# Tuning an antibody against a loop-rich patch of a tRNA methyltransferase

A surface made mostly of polar loops poses an awkward chemical problem. Its amides and hydroxyls already hydrogen-bond with water, so a binder must replace those partners accurately while covering whatever nonpolar surface is available. Here that surface belongs to the tRNA (guanine-N(7)-)-methyltransferase of Mesomycoplasma hyopneumoniae, and the binder is an antibody Fv. All structures and binding effects below are computed, and none has been measured.

Target sequence: MRLRNIPDALERIQNQNLLVKTPWNIDDSWIIEIGMGKGKMISQLAFDNPNKNFLGVEKYPSAAVKSIKYVKKYNLSNFFILISDAKDLLDQIKGKANTIWLTFPDPWPKNRHYKRRLTYKDFLKIYANLLVKDGILKLKTDNLKFFEFSIESLKENGWKITYQTNDLHNSLVNSSNIKTTYEEKWVNLNYKIHYLEAIFI

Starting Fv: VH: QVQLVQSGAEVKKPGSSVKVSCKASGGDDDNSYIIWVRQAPGQGLEWMGRINTFNGITNYAQKFQGRVTITADKSTTTAYMELSSLRSEDTAVYYCARRDLPKPPTGPDDWGQGTLVTVSS VL: DIQMTQSPSTLSASVGDRVTITCRASQSISSWLAWYQQKPGKAPKLLIYKASKLASGVPSRFSGSGSGTEFTLTISSLQPDDFATYYCQQLYALPFTFGQGTKLEIK

H: and L: mark the antibody's heavy and light chains, and residues without a prefix belong to the target. Numbering runs sequentially along each chain, not by an antibody scheme.

In the starting model, CDR-H2 lies along the target's Asn75–Ser77 loop and sets H:Phe54 against a patch that includes Trp24 and Phe80. The light chain covers Pro50–Lys52 and forms a salt bridge with Asp28. Each candidate is built on, and compared with, the best design so far, called the baseline.

## Candidate 1: H:Ile57Asn

With H:Ile57Asn, predicted affinity decreases sharply. The original isoleucine, in CDR-H2, rests against Asn75, Leu76 and Ser77, while the variant cannot be placed reliably on the target.

Asparagine might seem a natural match for such a polar loop, but it trades a branched hydrocarbon for an amide that is costly to bury without a partner. The likely lesson is that this spot needs nonpolar cover. The isoleucine stays.

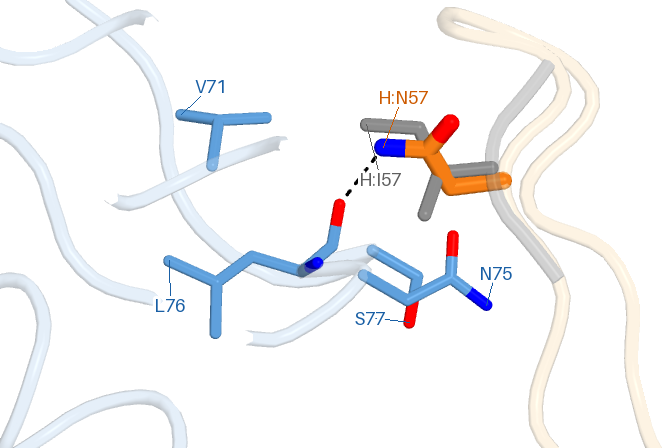
H:Ile57Asn beside Val71, Asn75, Leu76 and Ser77, with the old side chain gray, the new one orange and target residues blue. The close-ups each come from a single predicted structure, whose polar contacts are dashed; only those that persist from model to model count as bonds in the text.

## Candidate 2: H:Pro105Met, L:Tyr92Phe and L:Leu94Val

The combination of H:Pro105Met, L:Tyr92Phe and L:Leu94Val is predicted to bind much worse. In CDR-H3, the proline only grazes Asp27 and Asp28, whereas methionine settles against Asn51 and Lys52. In CDR-L3, L:Phe92 remains at the fringe of Pro50 and Asn51, and L:Val94 still meets Pro50.

These contacts do not explain the loss. Removing proline could loosen the loop, and valine offers less surface than leucine, but neither effect is isolated. The baseline stands.

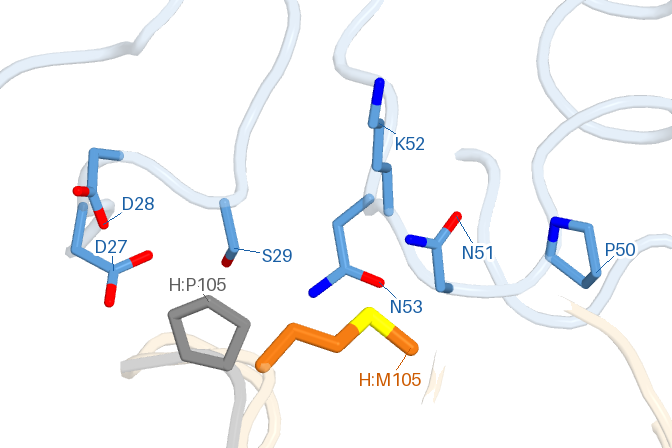
H:Pro105Met with the target's Asp27–Ser29 and Pro50–Asn53 stretches.

## Candidate 3: L:Leu94Tyr

The single swap L:Leu94Tyr is predicted to bind better. Both side chains lie against Pro50, and elsewhere H:Pro102 loses its packing with Asn25.

Aromatic faces pair well with proline, whose ring hydrogens are slightly polarized, so a broader, flatter contact is a plausible source of the gain. L:Tyr94 joins the baseline.

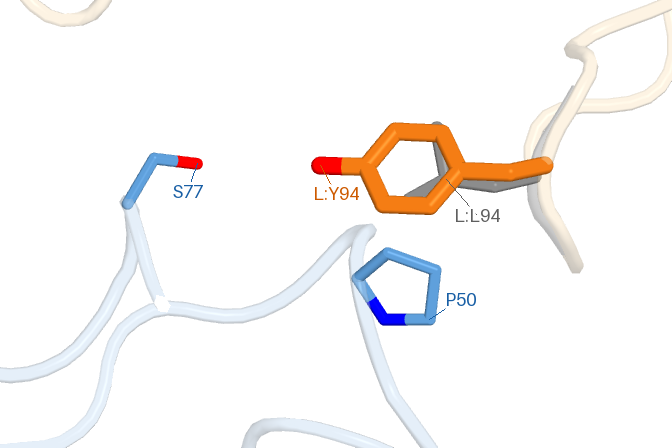
L:Leu94Tyr next to the target's Pro50 and Ser77.

## Candidate 4: H:Asn31Arg, L:Tyr92Glu and L:Ala93Pro

Making H:Asn31Arg, L:Tyr92Glu and L:Ala93Pro together causes a large drop in predicted affinity. Beforehand, H:Asn31 in CDR-H1 leans on Trp24, and the two light-chain residues just brush the region around Pro50. The variant has no dependable binding geometry.

Arginine adds bulk and charge, glutamate adds an acid, and proline restricts the CDR-L3 backbone. Any of these could be responsible, and none is kept.

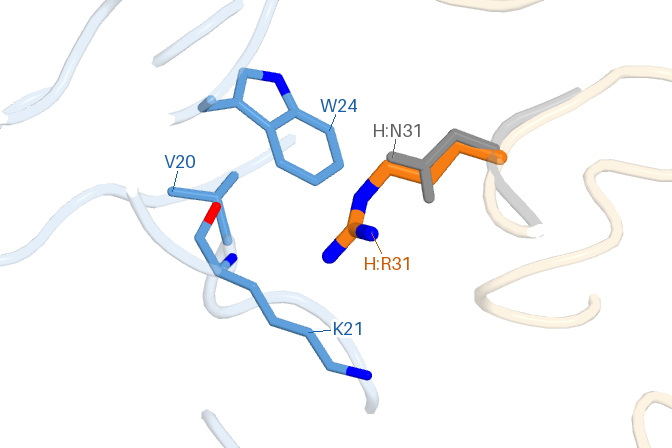
H:Asn31Arg near Val20, Lys21 and Trp24, with the variant superimposed on the earlier design's pose.

## Candidate 5: H:Asn59Gln and L:Tyr94Phe

Predicted affinity decreases with H:Asn59Gln and L:Tyr94Phe. Like the asparagine it replaces in CDR-H2, H:Gln59 hydrogen-bonds to Ser77 and the backbone of Asn75. L:Phe94 stays on Pro50, and H:Pro102 regains Asn25.

The contacts show no obvious defect. Glutamine may pay a price for ordering a longer side chain to make the same bonds, although this pair alone cannot separate that from the missing tyrosine hydroxyl. Neither swap is retained.

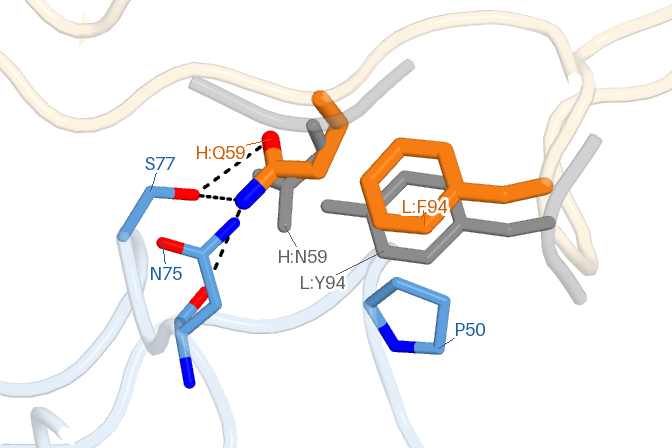
H:Asn59Gln and L:Tyr94Phe with the target's Pro50, Asn75 and Ser77.

## Candidate 6: H:Tyr33His, H:Asn59Phe and L:Leu91Ile

A design carrying H:Tyr33His, H:Asn59Phe and L:Leu91Ile is predicted to bind far worse, and its placement is uncertain. All three original residues make hydrogen bonds: H:Tyr33 to Asn53, H:Asn59 to Asn75 and Ser77, and the L:Leu91 backbone to Asn51.

Histidine has less reach than tyrosine, phenylalanine lacks a polar group, and isoleucine's branching could shift the backbone. The damage may be shared, and the baseline is unchanged.

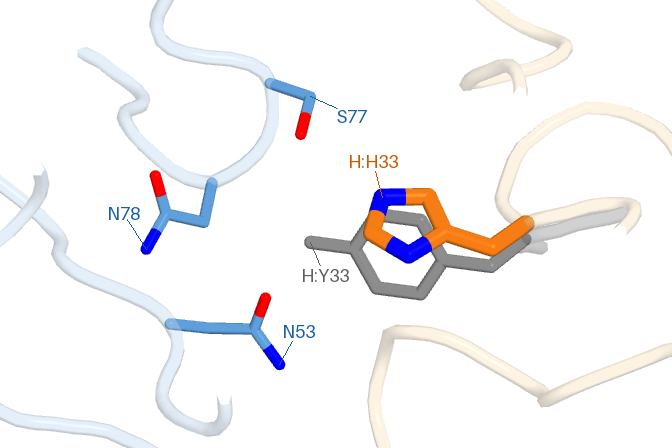
H:Tyr33His near Asn53, Ser77 and Asn78, with the variant overlaid on the earlier design's pose.

## Candidate 7: H:Asn59Phe, H:Pro102Trp and L:Tyr92Ile

For H:Asn59Phe, H:Pro102Trp and L:Tyr92Ile, predicted affinity decreases steeply, with no trustworthy pose. In the baseline, H:Pro102 skims Asn25 and Ile26, and L:Tyr92 skims Pro50 and Asn51.

H:Phe59 is common to this candidate and the previous one, which casts suspicion on losing the asparagine's hydrogen bonds. However, replacing a CDR-H3 proline with bulky tryptophan could be disruptive by itself. All three swaps are dropped.

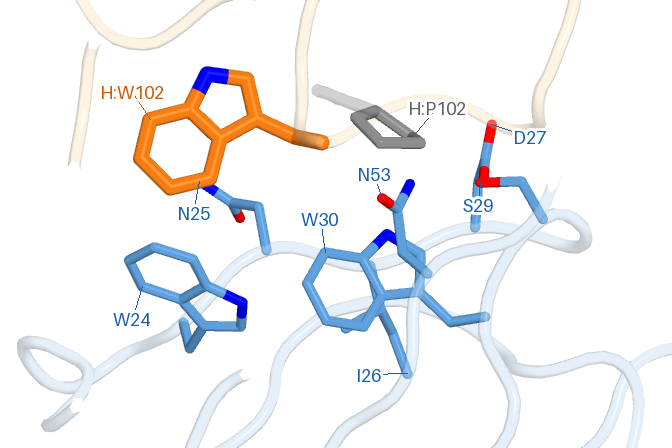
H:Pro102Trp among Trp24–Asp27, Ser29, Trp30 and Asn53, with the variant placed on the earlier design's pose.

## Candidate 8: H:Asn52Ser and L:Tyr92Lys

Pairing H:Asn52Ser with L:Tyr92Lys increases predicted affinity. H:Asn52 sits against Ser77 and hydrogen-bonds to its backbone, whereas the smaller serine makes only light contact. L:Lys92 remains peripheral, near Asn49, Pro50 and Asn51.

More happens elsewhere: H:Tyr33 closes onto Ser77, the H:Leu101 backbone bonds to Trp30, and H:Pro102 returns to Asn25, while L:Lys53 loses a salt bridge with Asp28. A smaller residue at H:52 may let its neighbors settle closer, and lysine suits an exposed edge, but the credit cannot be divided. Both swaps enter the baseline.

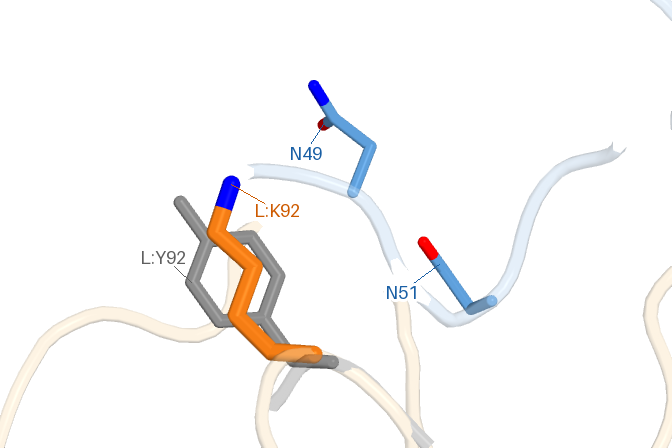
L:Tyr92Lys beside the target's Asn49 and Asn51.

## Candidate 9: H:Asn59His and L:Lys92Leu

With H:Asn59His and L:Lys92Leu, the antibody is predicted to bind worse. Histidine preserves the hydrogen bonds to Asn75 and Ser77 and adds packing against Asn75, while leucine stays marginal. H:Pro102 gains a backbone bond to Ser29, and H:Pro105 moves from Asp28 to Asn51.

Meanwhile, the recently gained contacts of H:Tyr33 with Ser77 and H:Leu101 with Trp30 disappear. The bulkier ring may disturb the surrounding fit, or leucine may suit the polar edge poorly. H:Asn59 and L:Lys92 remain.

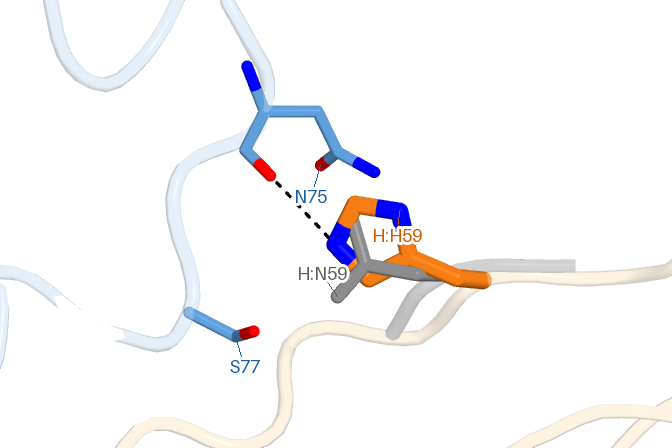
H:Asn59His with the target's Asn75 and Ser77.

## Candidate 10: H:Thr58Phe, H:Asn59Ala and L:Tyr94Val

The set H:Thr58Phe, H:Asn59Ala and L:Tyr94Val is predicted to bind much worse and yields no reliable complex. In the baseline, H:Thr58 bonds to Asn75 through its backbone, so that interaction need not depend on the side chain.

Alanine, however, cannot reproduce the side-chain bonds of H:Asn59, and valine removes the aromatic face from Pro50. Both are plausible causes, though the added phenylalanine may contribute too. Nothing carries forward.

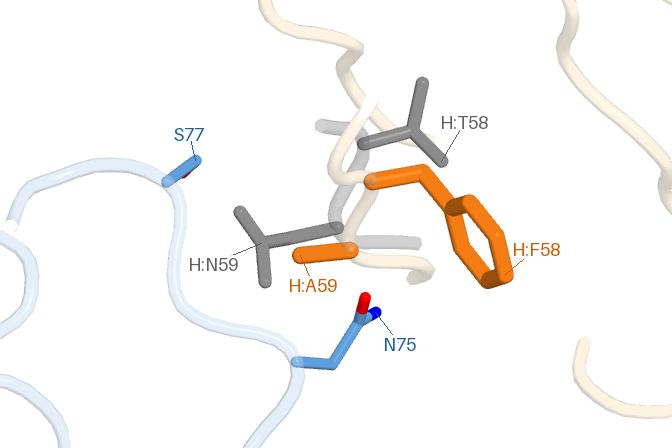
H:Asn59Ala and H:Thr58Phe near the target's Asn75 and Ser77.

## Candidate 11: L:Trp32Tyr

L:Trp32Tyr leaves predicted affinity about the same. Either ring in this CDR-L1 position lies against Asn51 and Lys52. Tyrosine adds a hydrogen bond to Lys52, while H:Pro105 loses its packing with Asp28.

An exposed hydrogen bond competes with water, so it may only offset the smaller ring. The baseline keeps tryptophan.

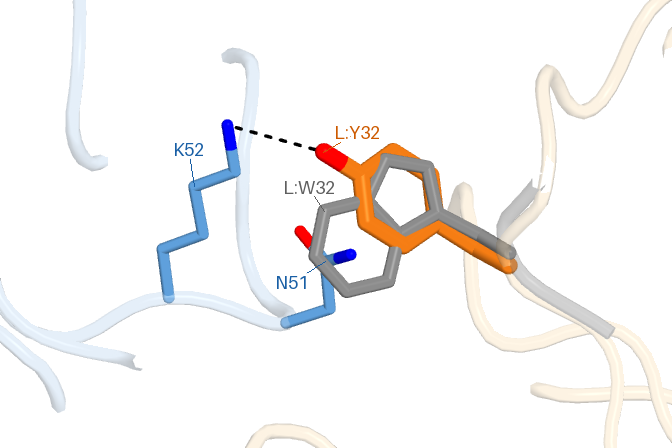
L:Trp32Tyr against the target's Asn51 and Lys52.

## Candidate 12: H:Thr106Ser

Predicted binding is essentially unchanged by H:Thr106Ser. Neither residue at this CDR-H3 position makes lasting contact with the target, so removing a methyl group presumably matters little. H:Pro105 again slips off Asp28, suggesting that this contact is dispensable. The swap is not adopted here.

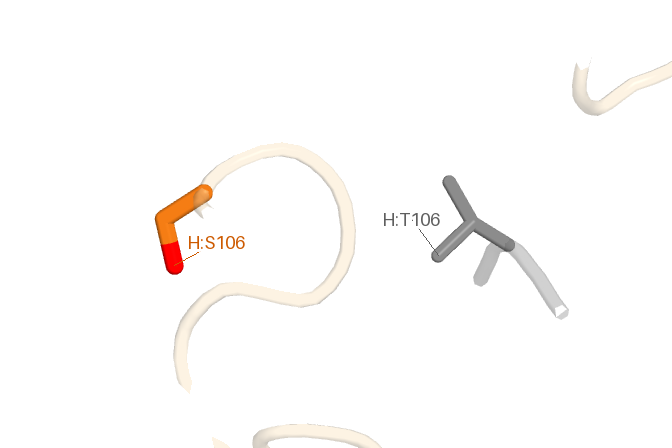
H:Thr106Ser, with the old binder overlaid on the new pose and no target residue close enough to draw.

## Candidate 13: H:Thr58Ala, H:Asp100Ser and H:Thr106Ser

Together, H:Thr58Ala, H:Asp100Ser and H:Thr106Ser are predicted to bind better. H:Ala58 keeps the backbone bond to Asn75, and neither CDR-H3 position contacts the target steadily, before or after. In CDR-H2, H:Phe54 gains packing with Asn17 and H:Asn55 bonds to the Leu76 backbone, while H:Pro105 leaves Asp28 in CDR-H3.

Because H:Thr106Ser is neutral alone, the gain probably involves one or both of the other swaps. Alanine may help CDR-H2 settle, and removing the aspartate's charge may alter CDR-H3's shape or electrostatics. All three join the baseline.

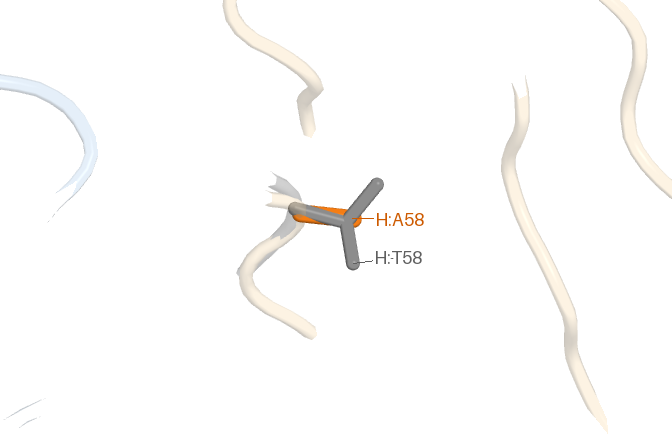
H:Thr58Ala, with no target residue near enough to be shown.

## Candidate 14: L:Tyr94Phe

On its own, L:Tyr94Phe makes no appreciable difference to predicted affinity. Both rings cover Pro50, which suggests that the aromatic face matters more than the hydroxyl. It also points toward H:Asn59Gln as the cause of the decrease in candidate 5, although the background has since changed. Tyrosine stays.

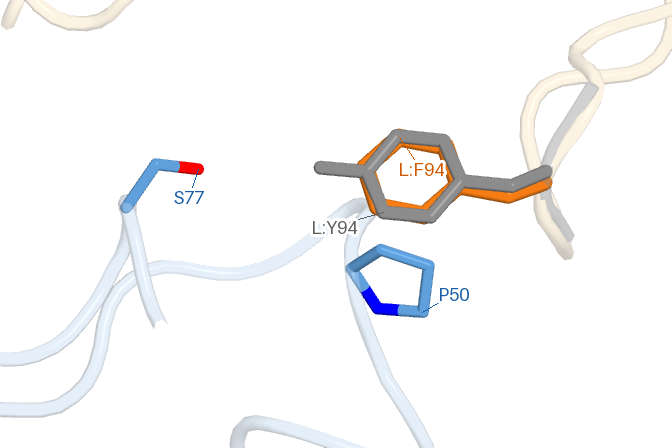
L:Tyr94Phe beside the target's Pro50 and Ser77.

## The resulting design

Candidate 13 is the best overall and is predicted to bind far better than the start, with a confidently modelled interface. It carries H:Asn52Ser, H:Thr58Ala, H:Asp100Ser, H:Thr106Ser, L:Tyr92Lys and L:Leu94Tyr.

Final Fv: VH: QVQLVQSGAEVKKPGSSVKVSCKASGGDDDNSYIIWVRQAPGQGLEWMGRISTFNGIANYAQKFQGRVTITADKSTTTAYMELSSLRSEDTAVYYCARRSLPKPPSGPDDWGQGTLVTVSS VL: DIQMTQSPSTLSASVGDRVTITCRASQSISSWLAWYQQKPGKAPKLLIYKASKLASGVPSRFSGSGSGTEFTLTISSLQPDDFATYYCQQLKAYPFTFGQGTKLEIK

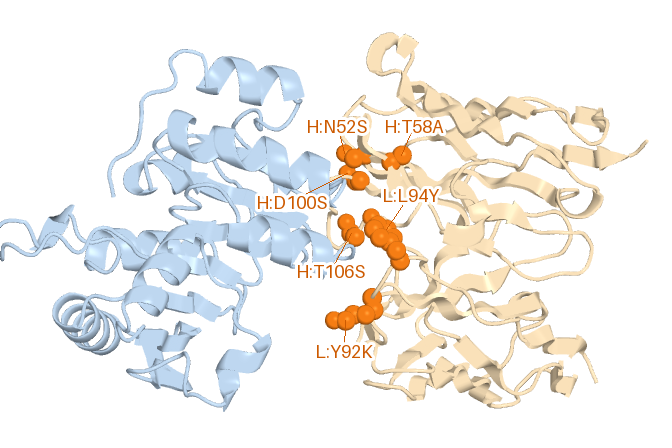
The whole final complex, with the target pale blue, the binder pale orange and side chains that differ from the start as orange spheres.

## What this target wants from a binder

Along Asn75–Ser77, the predictions favor nonpolar cover from H:Ile57 beside a compact hydrogen-bonding amide at H:59. Every candidate replacing H:Asn59 fares worse, though always with other swaps present. Over Pro50 they favor an aromatic ring at L:94, either tyrosine or phenylalanine, and against Asn51 and Lys52 either tryptophan or tyrosine serves at L:32.

The final model also relies on positions never varied alone. H:Phe54 and H:Leu101 cover the hydrophobic patch around Phe80, H:Tyr33, H:Arg50 and H:Asn55 supply hydrogen bonds, L:Phe96 meets Pro50, and L:Lys50 and L:Lys53 pair with Asp28. Small residues at H:52, H:58 and H:100, and lysine at L:92, are favored as parts of combinations.

The predictions argue against asparagine at H:57 and, less directly, against replacing H:Asn59, shrinking L:94 to valine or exchanging the CDR-H3 prolines at H:102 and H:105 for larger residues. Overall, they favor a close fit across these loops over simply adding contacts.